# Antibody Fv variants against a *Leyella lascolaii* peptidyl-prolyl isomerase

A methionine on a helix, close to a phenylalanine and a lysine on neighbouring strands, marked the site examined on the peptidyl-prolyl cis-trans isomerase of *Leyella lascolaii*. The binder was an antibody Fv with a heavy chain (HC) and a light chain (LC).

Target sequence: MNRKEVYRRQNESFMARMADGEGVRELEGGVLYKVLAEGSGSVVAGPRSIVTVHYTGTLVSGTVFDDSRVRPCPEAFRVDTLIEGLRTALCHMRSGDRWQVFVPWQKGYGRKASGDIPGCSALVFDIELINVE

Starting design: VH: DVQLQESGPSLVKPSQTLSLTCSVTGDSISRNYWSWIRKFPGNRLEYMGYVLPGGDALYNPSLKSRISITRDTSKNQYYLDLNSVTTEDTATYYCANLPLQYWGQGTLVTVSA VL: DIVLTQSPATLSVTPGNSVSLSCRASQSVGSALHWYQQKSHESPRLLIKAASTRMSGIPSRFSGSGSGTDFTLSINSVETEDFGMYFCQQSFFYPTTFGGGTKLEIK

Computed backbone of the complex, before any changes:
């Protein structure tokens, strides 16, 4: 079994294990989440909404590939510009929510490497939704 | 300025449970991945597993059901339990963050009758 | 698990000379290979991450190179504080694994 197949299966096995975790729930496309903190907001983002978030993105290994918390300000994104797994999660979150989100590789960057993220990577986000516009 | 420090017994009898505590300062254990690693006599390092911010853990398969990594966010501590130890579990145990940049000082645990 | 084979096991060097330490992975780990120094009675110290990125505070005499399966840690003009153990670590495959180490000692 070649390197890419081994890596892909390890990332898929990680997702399967996380699906059995306490408090872990499933969204569309196999995206998983666990609530770390509940917000008090009532607004839910849509695809054209602009969200302001703090986030840390990690690989299964724990390697950080992006971290807004080391930068001066939260990041603002239009939801429809984000990877599919994050779009799915953000459209279920409310302002003030902090979620741990597990994105299967199909809903992340797919089979193709993206910068420091290998192809077929599951992605783990600690994401805090600050504002929805 | 993240600092980690291991604590626990230095001597454990065979068949008992080895239990260690890692105390973390300078960062919240609820935001990062936190690991245990051990170094056997002869300088061989073995990664044992980690705990995620949400409290779930992933373990080295070589340790199977013997290992448990848990945490107490109110104390900013995380823990290692290794069940049914033998003399082969004698090692220096380290706690560390991921990506293994900040390490504790290490604690030698001897498993002996 | 991915096996990392370090060579040589022991490297004797006179201070001022340069050395190269080798790490070979049983499968390609891309650039996800890291180097640590561990002196007697100390915890490991991360020197080089991602094959070639020197950590803040690490002297410029340390450098890393390689990708895939073959990696090298180079130390130009070894100093007396450099003696100790050197380990490589891969973080591409789970579980992360370490090499058996190279002991750098005074000749």
């Amino acid at each position: 079994m070649n390197r890419k197949e081994v890596y892909r299966r390890q990332n898929e096995s990680f997702m399967a294990r996380m699906a059995d975790g306490e408090g872990v729930r499933e969204l569309e496309g196999g995206v998983l989440y666990k609530v770390l903190a509940e917000g008090s907001g009532s607004v839910v983002a849509g695809p054209r909404s602009i969200v302001t978030v703090h986030y840390t993105g990690t690989l299964v290994s724990g390697t950080v590939f992006d971290d807004s918390r080391v930068r001066p300000c939260p990041e603002a994104f239009r939801v429809d510009t984000l990877i599919e797994g994050l779009r799915t999660a953000l459209c279920h979150m409310r302002s003030g929510d902090r979620w741990q989100v597990f994105v299967p590789w199909q809903k992340g960057y797919g089979r193709k490497a993206s910068g420091d993220i290998p192809g077929c990577s599951a992605l783990v986000f600690d994401i805090e939704l600050i504002n929805v516009e | 300025d993240v600092q980690l420090q291991e604590s626990g017994p230095s001597l454990v009898k065979p068949s008992q449970t080895l239990s260690l505590t890692c105390s973390v300062t300078g960062d919240s254990i609820s935001r990062n991945y936190w690991s245990w690693i051990r170094k056997f006599p002869g300088n061989r390092l073995e990664y044992m597993g980690y705990v995620l911010p949400g409290g779930d853990a992933l373990y080295n398969p070589s340790l199977k059901s013997r290992i448990s990594i848990t945490r107490d966010t109110s104390k900013n501590q995380y823990y290692l339990d290794l069940n049914s130890v033998t003399t082969e579990d004698t090692a220096t145990y380290y706690c560390a963050n991921l990506p293994l940049q900040y390490w504790g000082q290490g604690t030698l645990v001897t498993v002996s009758a | 698990d991915i096996v990392l084979t370090q060579s040589p096991a022991t490297l004797s060097v006179t201070p001022g000379n340069s050395v190269s330490l080798s790490c070979r992975a049983s499968q390609s780990v891309g650039s996800a290979l890291h180097w640590y120094q561990q002196k007697s009675h100390e915890s490991p110290r991360l020197l080089i991450k991602a094959a070639s990125t020197r950590m803040s505070g690490i002297p410029s005499r340390f450098s890393g190179s390689g990708s895939g399966t073959d990696f090298t840690l180079s130390i130009n003009s070894v100093e007396t504080e450099d003696f100790g153990m050197y380990f490589c670590q891969q973080s591409f495959f789970y579980p992360t694994t370490f090499g058996g180490g190279t002991k750098l000692e005074i000749k």

Residues were numbered sequentially along each chain, not by an antibody scheme, and those without an HC or LC prefix belong to the target. All structures and effects on binding were computational judgements of a modelled interface, and none was measured.

In the starting model, CDR-H2 lay against target M18, F102 and K34, while CDR-H1 reached T58, G62 and R98. The LC loops met the N-terminal helix from R3 to Q10.

## CDR-H2 and the target's strands

The complex with the HC P53->E variant was predicted to be about as tight as the starting one. The proline had only grazed target Q100. The glutamate rested against L36 and D126, formed a salt bridge with R98 and made a backbone hydrogen bond to Q100, and HC Y33 gained a hydrogen bond to the backbone of target L59. However, the new carboxylate also lay near that of D126, and repulsion may have cancelled the gains. The mutation was not kept.

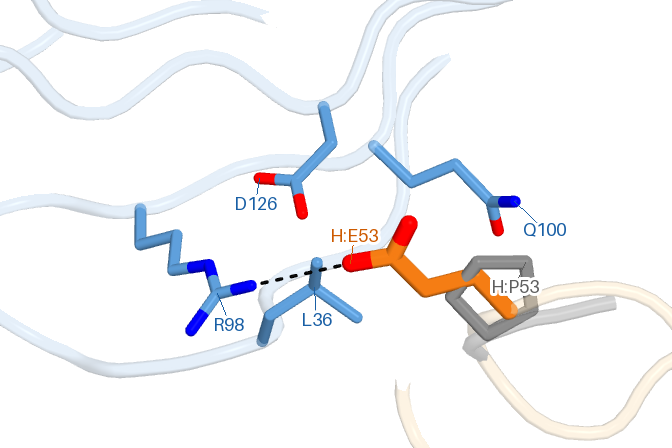
HC P53->E near target L36, R98, Q100 and D126, with the old side chain in gray, the new one in orange and target residues in blue. Throughout, dashed lines are the polar contacts of just the one model drawn; the text follows the consensus of the predictions, so the two can differ.

HC G54->E together with HC A57->Q made predicted binding far weaker. Both original residues had formed hydrogen bonds through their backbones, the glycine to target K34 and Q100 and the alanine to R17. The variant could not be placed reliably on the target. Glycine permits close approach and unusual backbone angles, so its loss may have disturbed the loop, but neither mutation was tested alone.

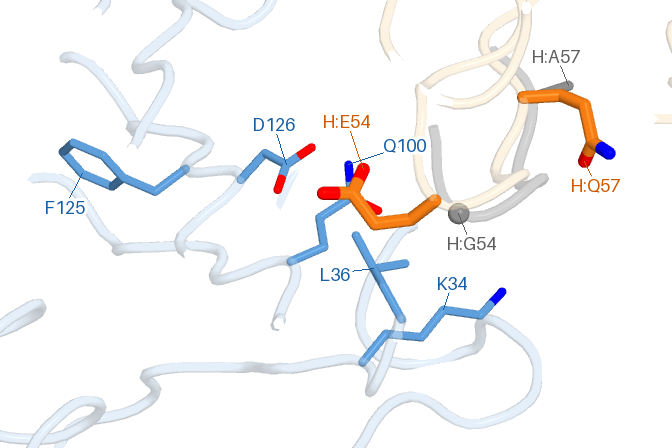
HC G54->E and HC A57->Q laid onto the earlier design's pose, with target K34, L36, Q100 and D126.

## The target's S61 loop and N-terminal helix

LC S91->N, in CDR-L3, registered as a predicted improvement on the starting design. Serine and asparagine alike made only marginal contact with target S61 and T63, so the contacts did not explain the gain, although an amide is a plausible partner for a loop bearing hydroxyl groups. This variant became the best design so far.

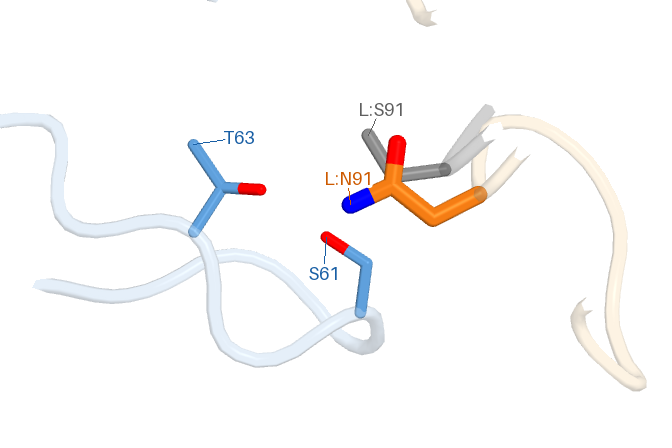
LC S91->N beside target S61 and T63.

Should HC Y33->I and LC S28->E be adopted together, the prediction was that the target would be held more tightly. In CDR-H1, the tyrosine had hydrogen-bonded to target T58 and lain against T58 and G62. Isoleucine only brushed those residues, while HC L98 in CDR-H3 gained packing against G62. In CDR-L1, the glutamate retained the serine's backbone hydrogen bond to target R3, and its charge may have suited that arginine, though no salt bridge appeared. The gain could not be assigned to either mutation, and both were carried forward.

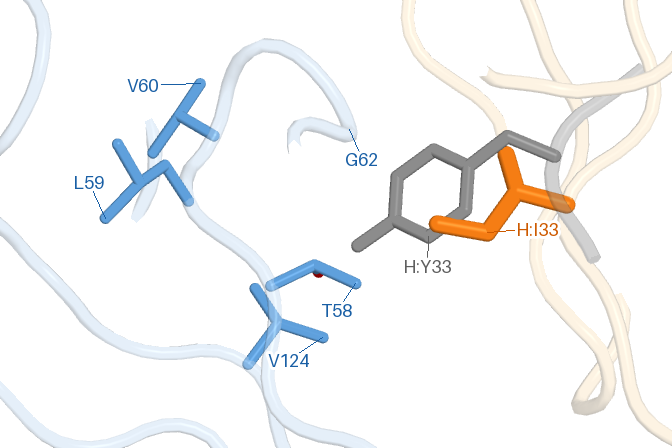
HC Y33->I with target T58, L59, V60, G62 and V124.

## The M18 patch and the surface facing CDR-H1

With HC D56->Y in place, the target was predicted to be engaged far worse than by the best design so far. The aspartate had packed against target M18 and formed a salt bridge with K34, whereas the variant had no dependable binding mode. Tyrosine removed the charge, and its long, rigid ring may not have fitted the space. The aspartate stayed.

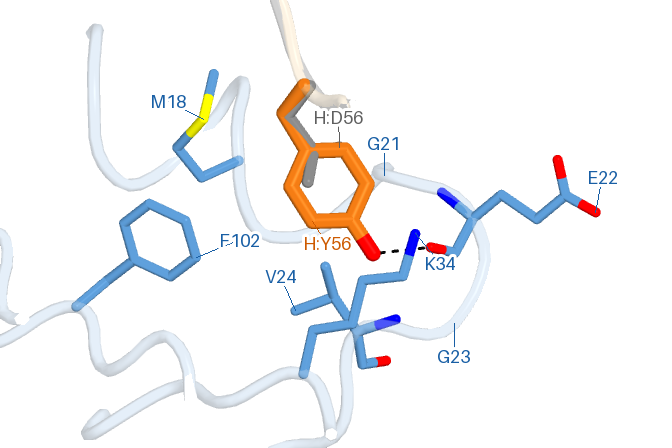
HC D56->Y among target M18, G21, E22, V24, K34 and F102.

Introducing HC P53->K gave much looser computed binding. The proline had sat at the fringe of target L36, R98, Q100 and D126, and with lysine the position of the Fv became uncertain. Because glutamate had been tolerated here, losing the proline ring was an unlikely cause on its own. A positive charge near R98 was a more plausible one, despite the nearby D126. The mutation was dropped.

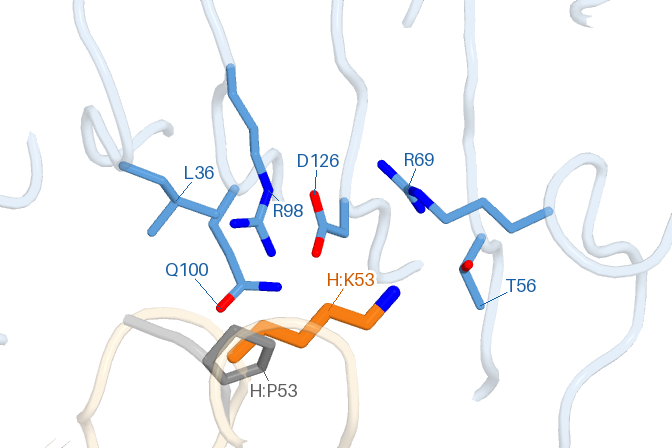
HC P53->K laid onto the earlier design's pose, with target L36, R69, R98, Q100 and D126.

The HC R31->W variant was modelled to bind about as tightly as the best design so far. This CDR-H1 arginine had placed a positive charge near target R69. Tryptophan removed that pairing and lay against R69 and R98, as aromatic rings often do with arginines. The apparently better contacts brought no clear benefit, and the arginine was retained.

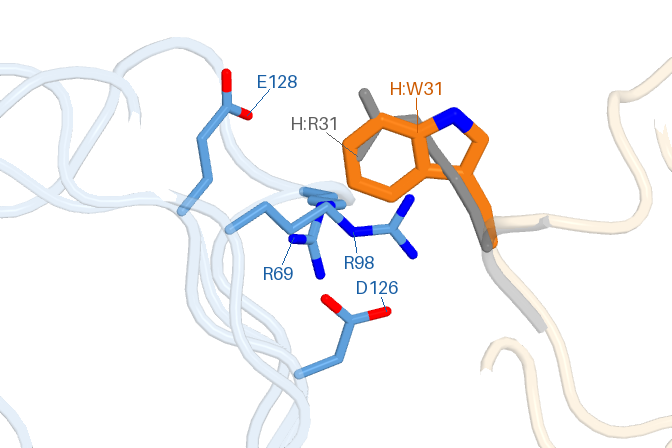
HC R31->W with target R69, R98, D126 and E128.

HC I33->S made predicted binding far weaker. The isoleucine had touched target T58 and G62 only lightly, yet serine left the complex without a well-defined arrangement. Since both tyrosine and isoleucine had been accommodated, the position may have needed nonpolar bulk, perhaps to support the surrounding binder loops. Isoleucine was kept.

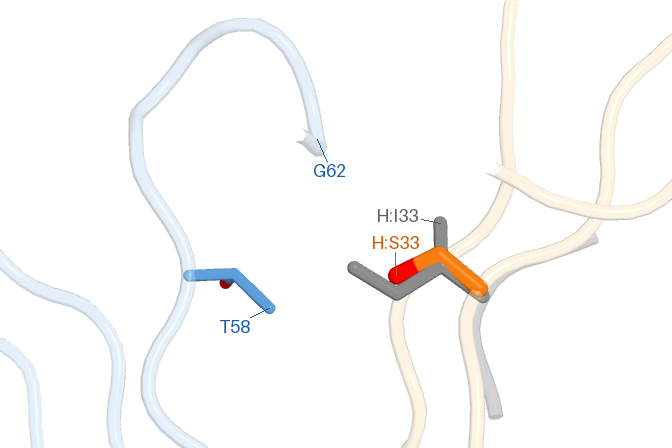
HC I33->S beside target T58 and G62.

For HC D56->L, the computed result was an improvement on the best design so far. Leucine gave up the salt bridge to target K34, kept the contact with M18 and extended its packing to G21, V24, K34 and F102. This patch was largely nonpolar, counting the hydrocarbon stem of the lysine, and covering it was probably worth more than the ion pair. A compact, branched side chain apparently fitted where tyrosine had not. The mutation was carried forward.

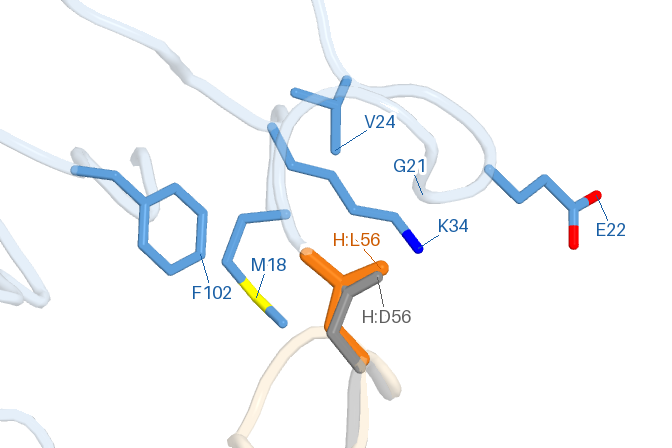
HC D56->L among target M18, G21, E22, V24, K34 and F102.

## The N-terminal helix and the strand residues T58 and Q100

Were LC F93->W adopted, the target was expected to be held more weakly. The CDR-L3 phenylalanine had lain along target R3, V6, Y7 and Q10, and tryptophan kept all but Q10. Nearby, LC N91 gained backbone hydrogen bonds to target S61 and T63 but lost its packing against S61. The larger ring may have shifted the loop into a poorer fit, and phenylalanine was retained.

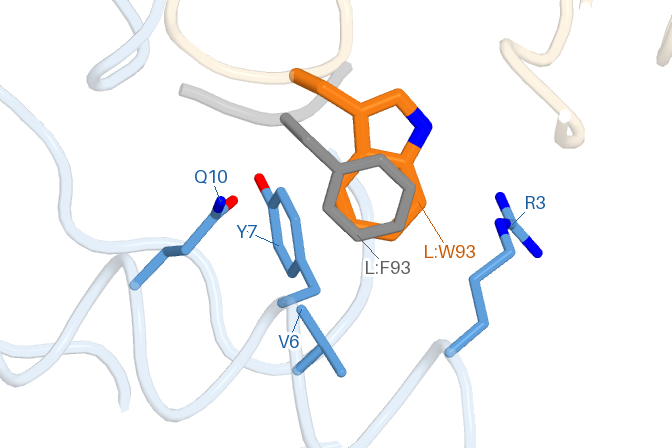
LC F93->W against target R3, V6, Y7 and Q10.

With HC I33->H in place, modelled engagement was far worse than for the best design so far. Histidine packed against target T58, which isoleucine had merely skimmed, but HC L52 lost its packing against target Q100. These changes hardly accounted for so large a loss. As with serine, a polar side chain may have been a poor substitute for a more hydrophobic one, and the mutation was discarded.

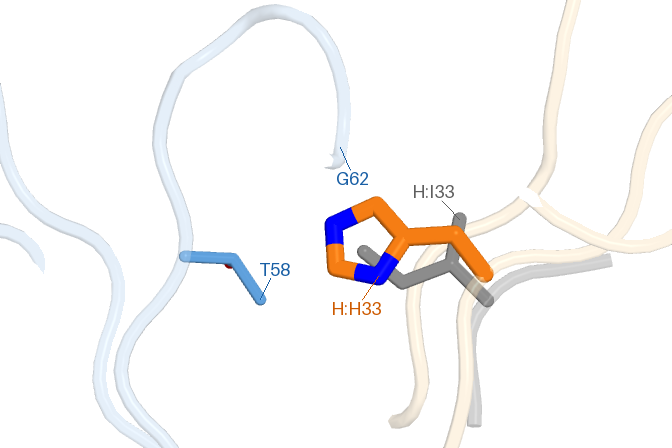
HC I33->H beside target T58 and G62.

When HC P53->E was introduced again, now into the best design so far, predicted binding held roughly steady. In place of the proline's glancing contacts, glutamate hydrogen-bonded to target Q100, as did the backbone of HC G54. The carboxylate again lay near target D126, this time without a salt bridge to R98. Repulsion may once more have offset the new bonds, and proline remained.

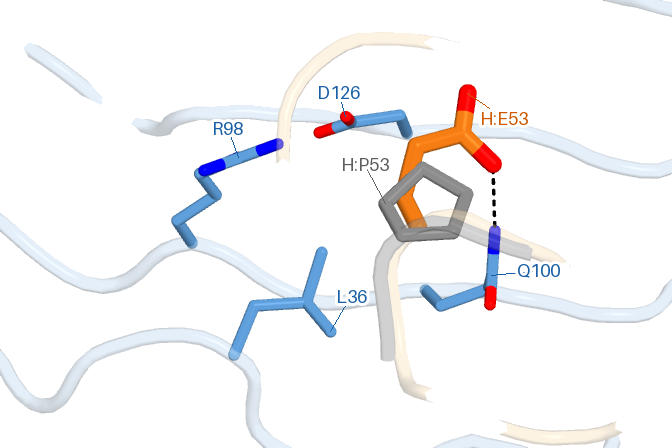
HC P53->E with target L36, R98, Q100 and D126.

## CDR-H2 leucines and backbone contacts to Q10 and R98

The complex with the variant combining HC L56->Y and LC Y94->N was predicted to be far less tight than with the best design so far. The leucine had covered the target's M18 patch, and the backbone of LC Y94 had bonded to target Q10. No trustworthy placement emerged for the variant, which was set aside. The result agreed with the earlier tyrosine at HC position 56, although a cost from the LC mutation could not be excluded.

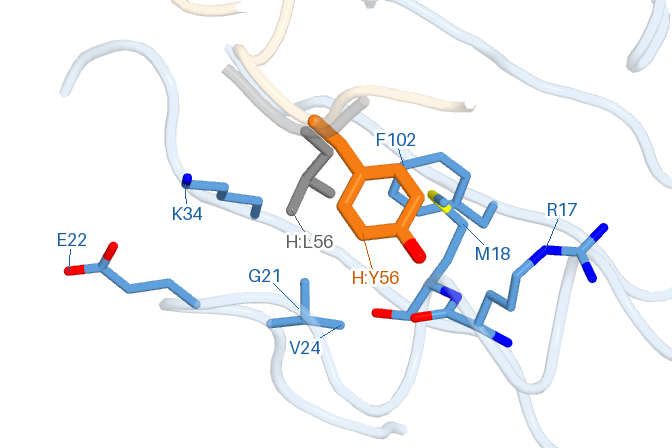
HC L56->Y laid onto the earlier design's pose, with target R17, M18, V24, K34 and F102.

HC L52->I with HC L58->V made computed binding much weaker. The first leucine had rested on target Q100 and F102 and the second on F14, while the variant's contacts could not be assigned with confidence. Both replacements were hydrophobic but branched closer to the backbone, and valine was also shorter, suggesting that shape and reach mattered. Their separate effects were unresolved, and neither was kept.

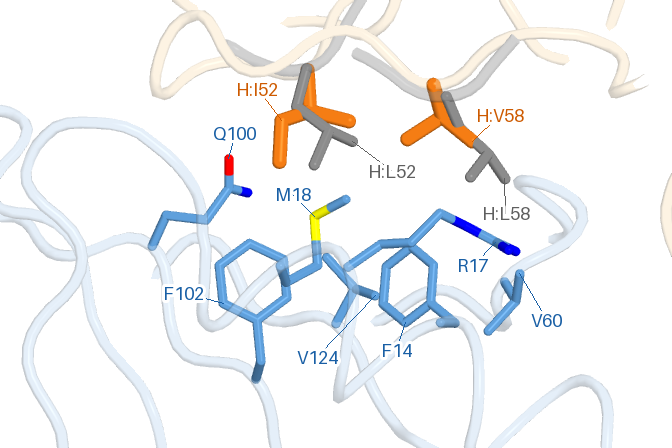
HC L52->I and HC L58->V laid onto the earlier design's pose, with target F14, M18, Q100 and F102.

HC S30->A paired with LC Y94->W registered essentially no predicted change from the best design so far. Their respective hydrogen bonds to target R98 and Q10 persisted, probably because they came from the binder's backbone and required no particular side-chain group. The pair was not adopted.

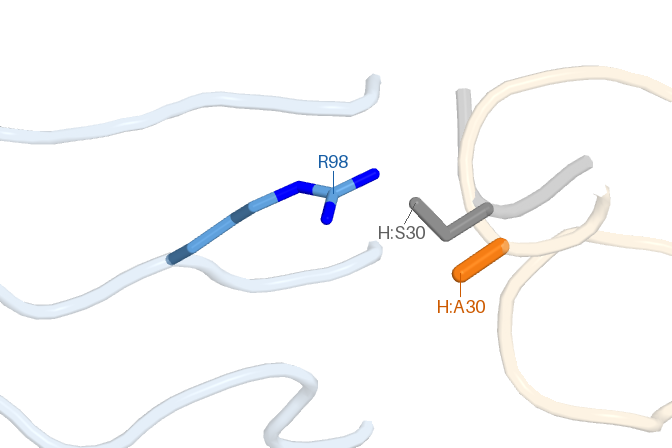
HC S30->A beside target R98.

## The whole interface

The best design overall carried HC Y33->I, HC D56->L, LC S28->E and LC S91->N. It was predicted to bind far better than the starting design, and its interface was modelled with confidence.

Final design: VH: DVQLQESGPSLVKPSQTLSLTCSVTGDSISRNIWSWIRKFPGNRLEYMGYVLPGGLALYNPSLKSRISITRDTSKNQYYLDLNSVTTEDTATYYCANLPLQYWGQGTLVTVSA VL: DIVLTQSPATLSVTPGNSVSLSCRASQEVGSALHWYQQKSHESPRLLIKAASTRMSGIPSRFSGSGSGTDFTLSINSVETEDFGMYFCQQNFFYPTTFGGGTKLEIK

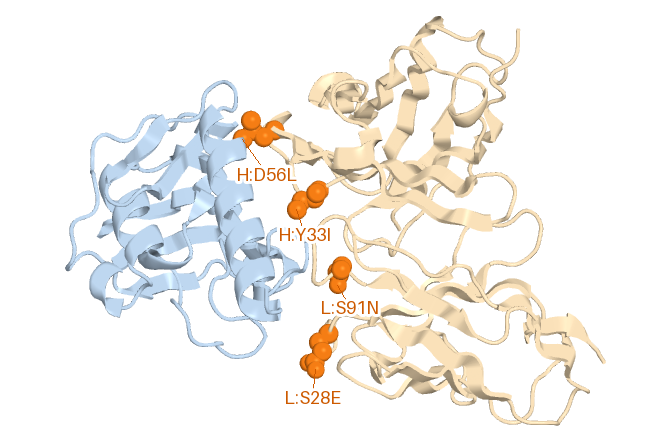
The final complex, with the target in pale blue, the binder in pale orange and the side chains that differ from the start as orange spheres.

The predictions favored well-fitted hydrophobic side chains on two surfaces. Leucines at HC positions 52, 56 and 58 covered the region around target F14, M18 and F102, while LC F92 and LC F93 lay along the N-terminal helix. Near the target's S61 loop, they favored nonpolar bulk at HC position 33 and asparagine at LC position 91, which in the final model packed against S61 and hydrogen-bonded to T63. HC Y50 and HC L98 also held this loop. The backbones of HC S30, HC G54, LC E28 and LC Y94 supplied hydrogen bonds to target R98, K34, R3 and Q10, respectively.

The predictions disfavored serine or histidine at HC position 33, lysine at HC position 53, tyrosine at HC position 56 and, less severely, tryptophan at LC position 93. They also argued against jointly enlarging HC G54 and HC A57, or jointly replacing HC L52 and HC L58 with beta-branched residues. Extra contacts around target R69, R98 and D126 brought no clear predicted gain, whereas a medium-sized aliphatic side chain on the M18 patch did.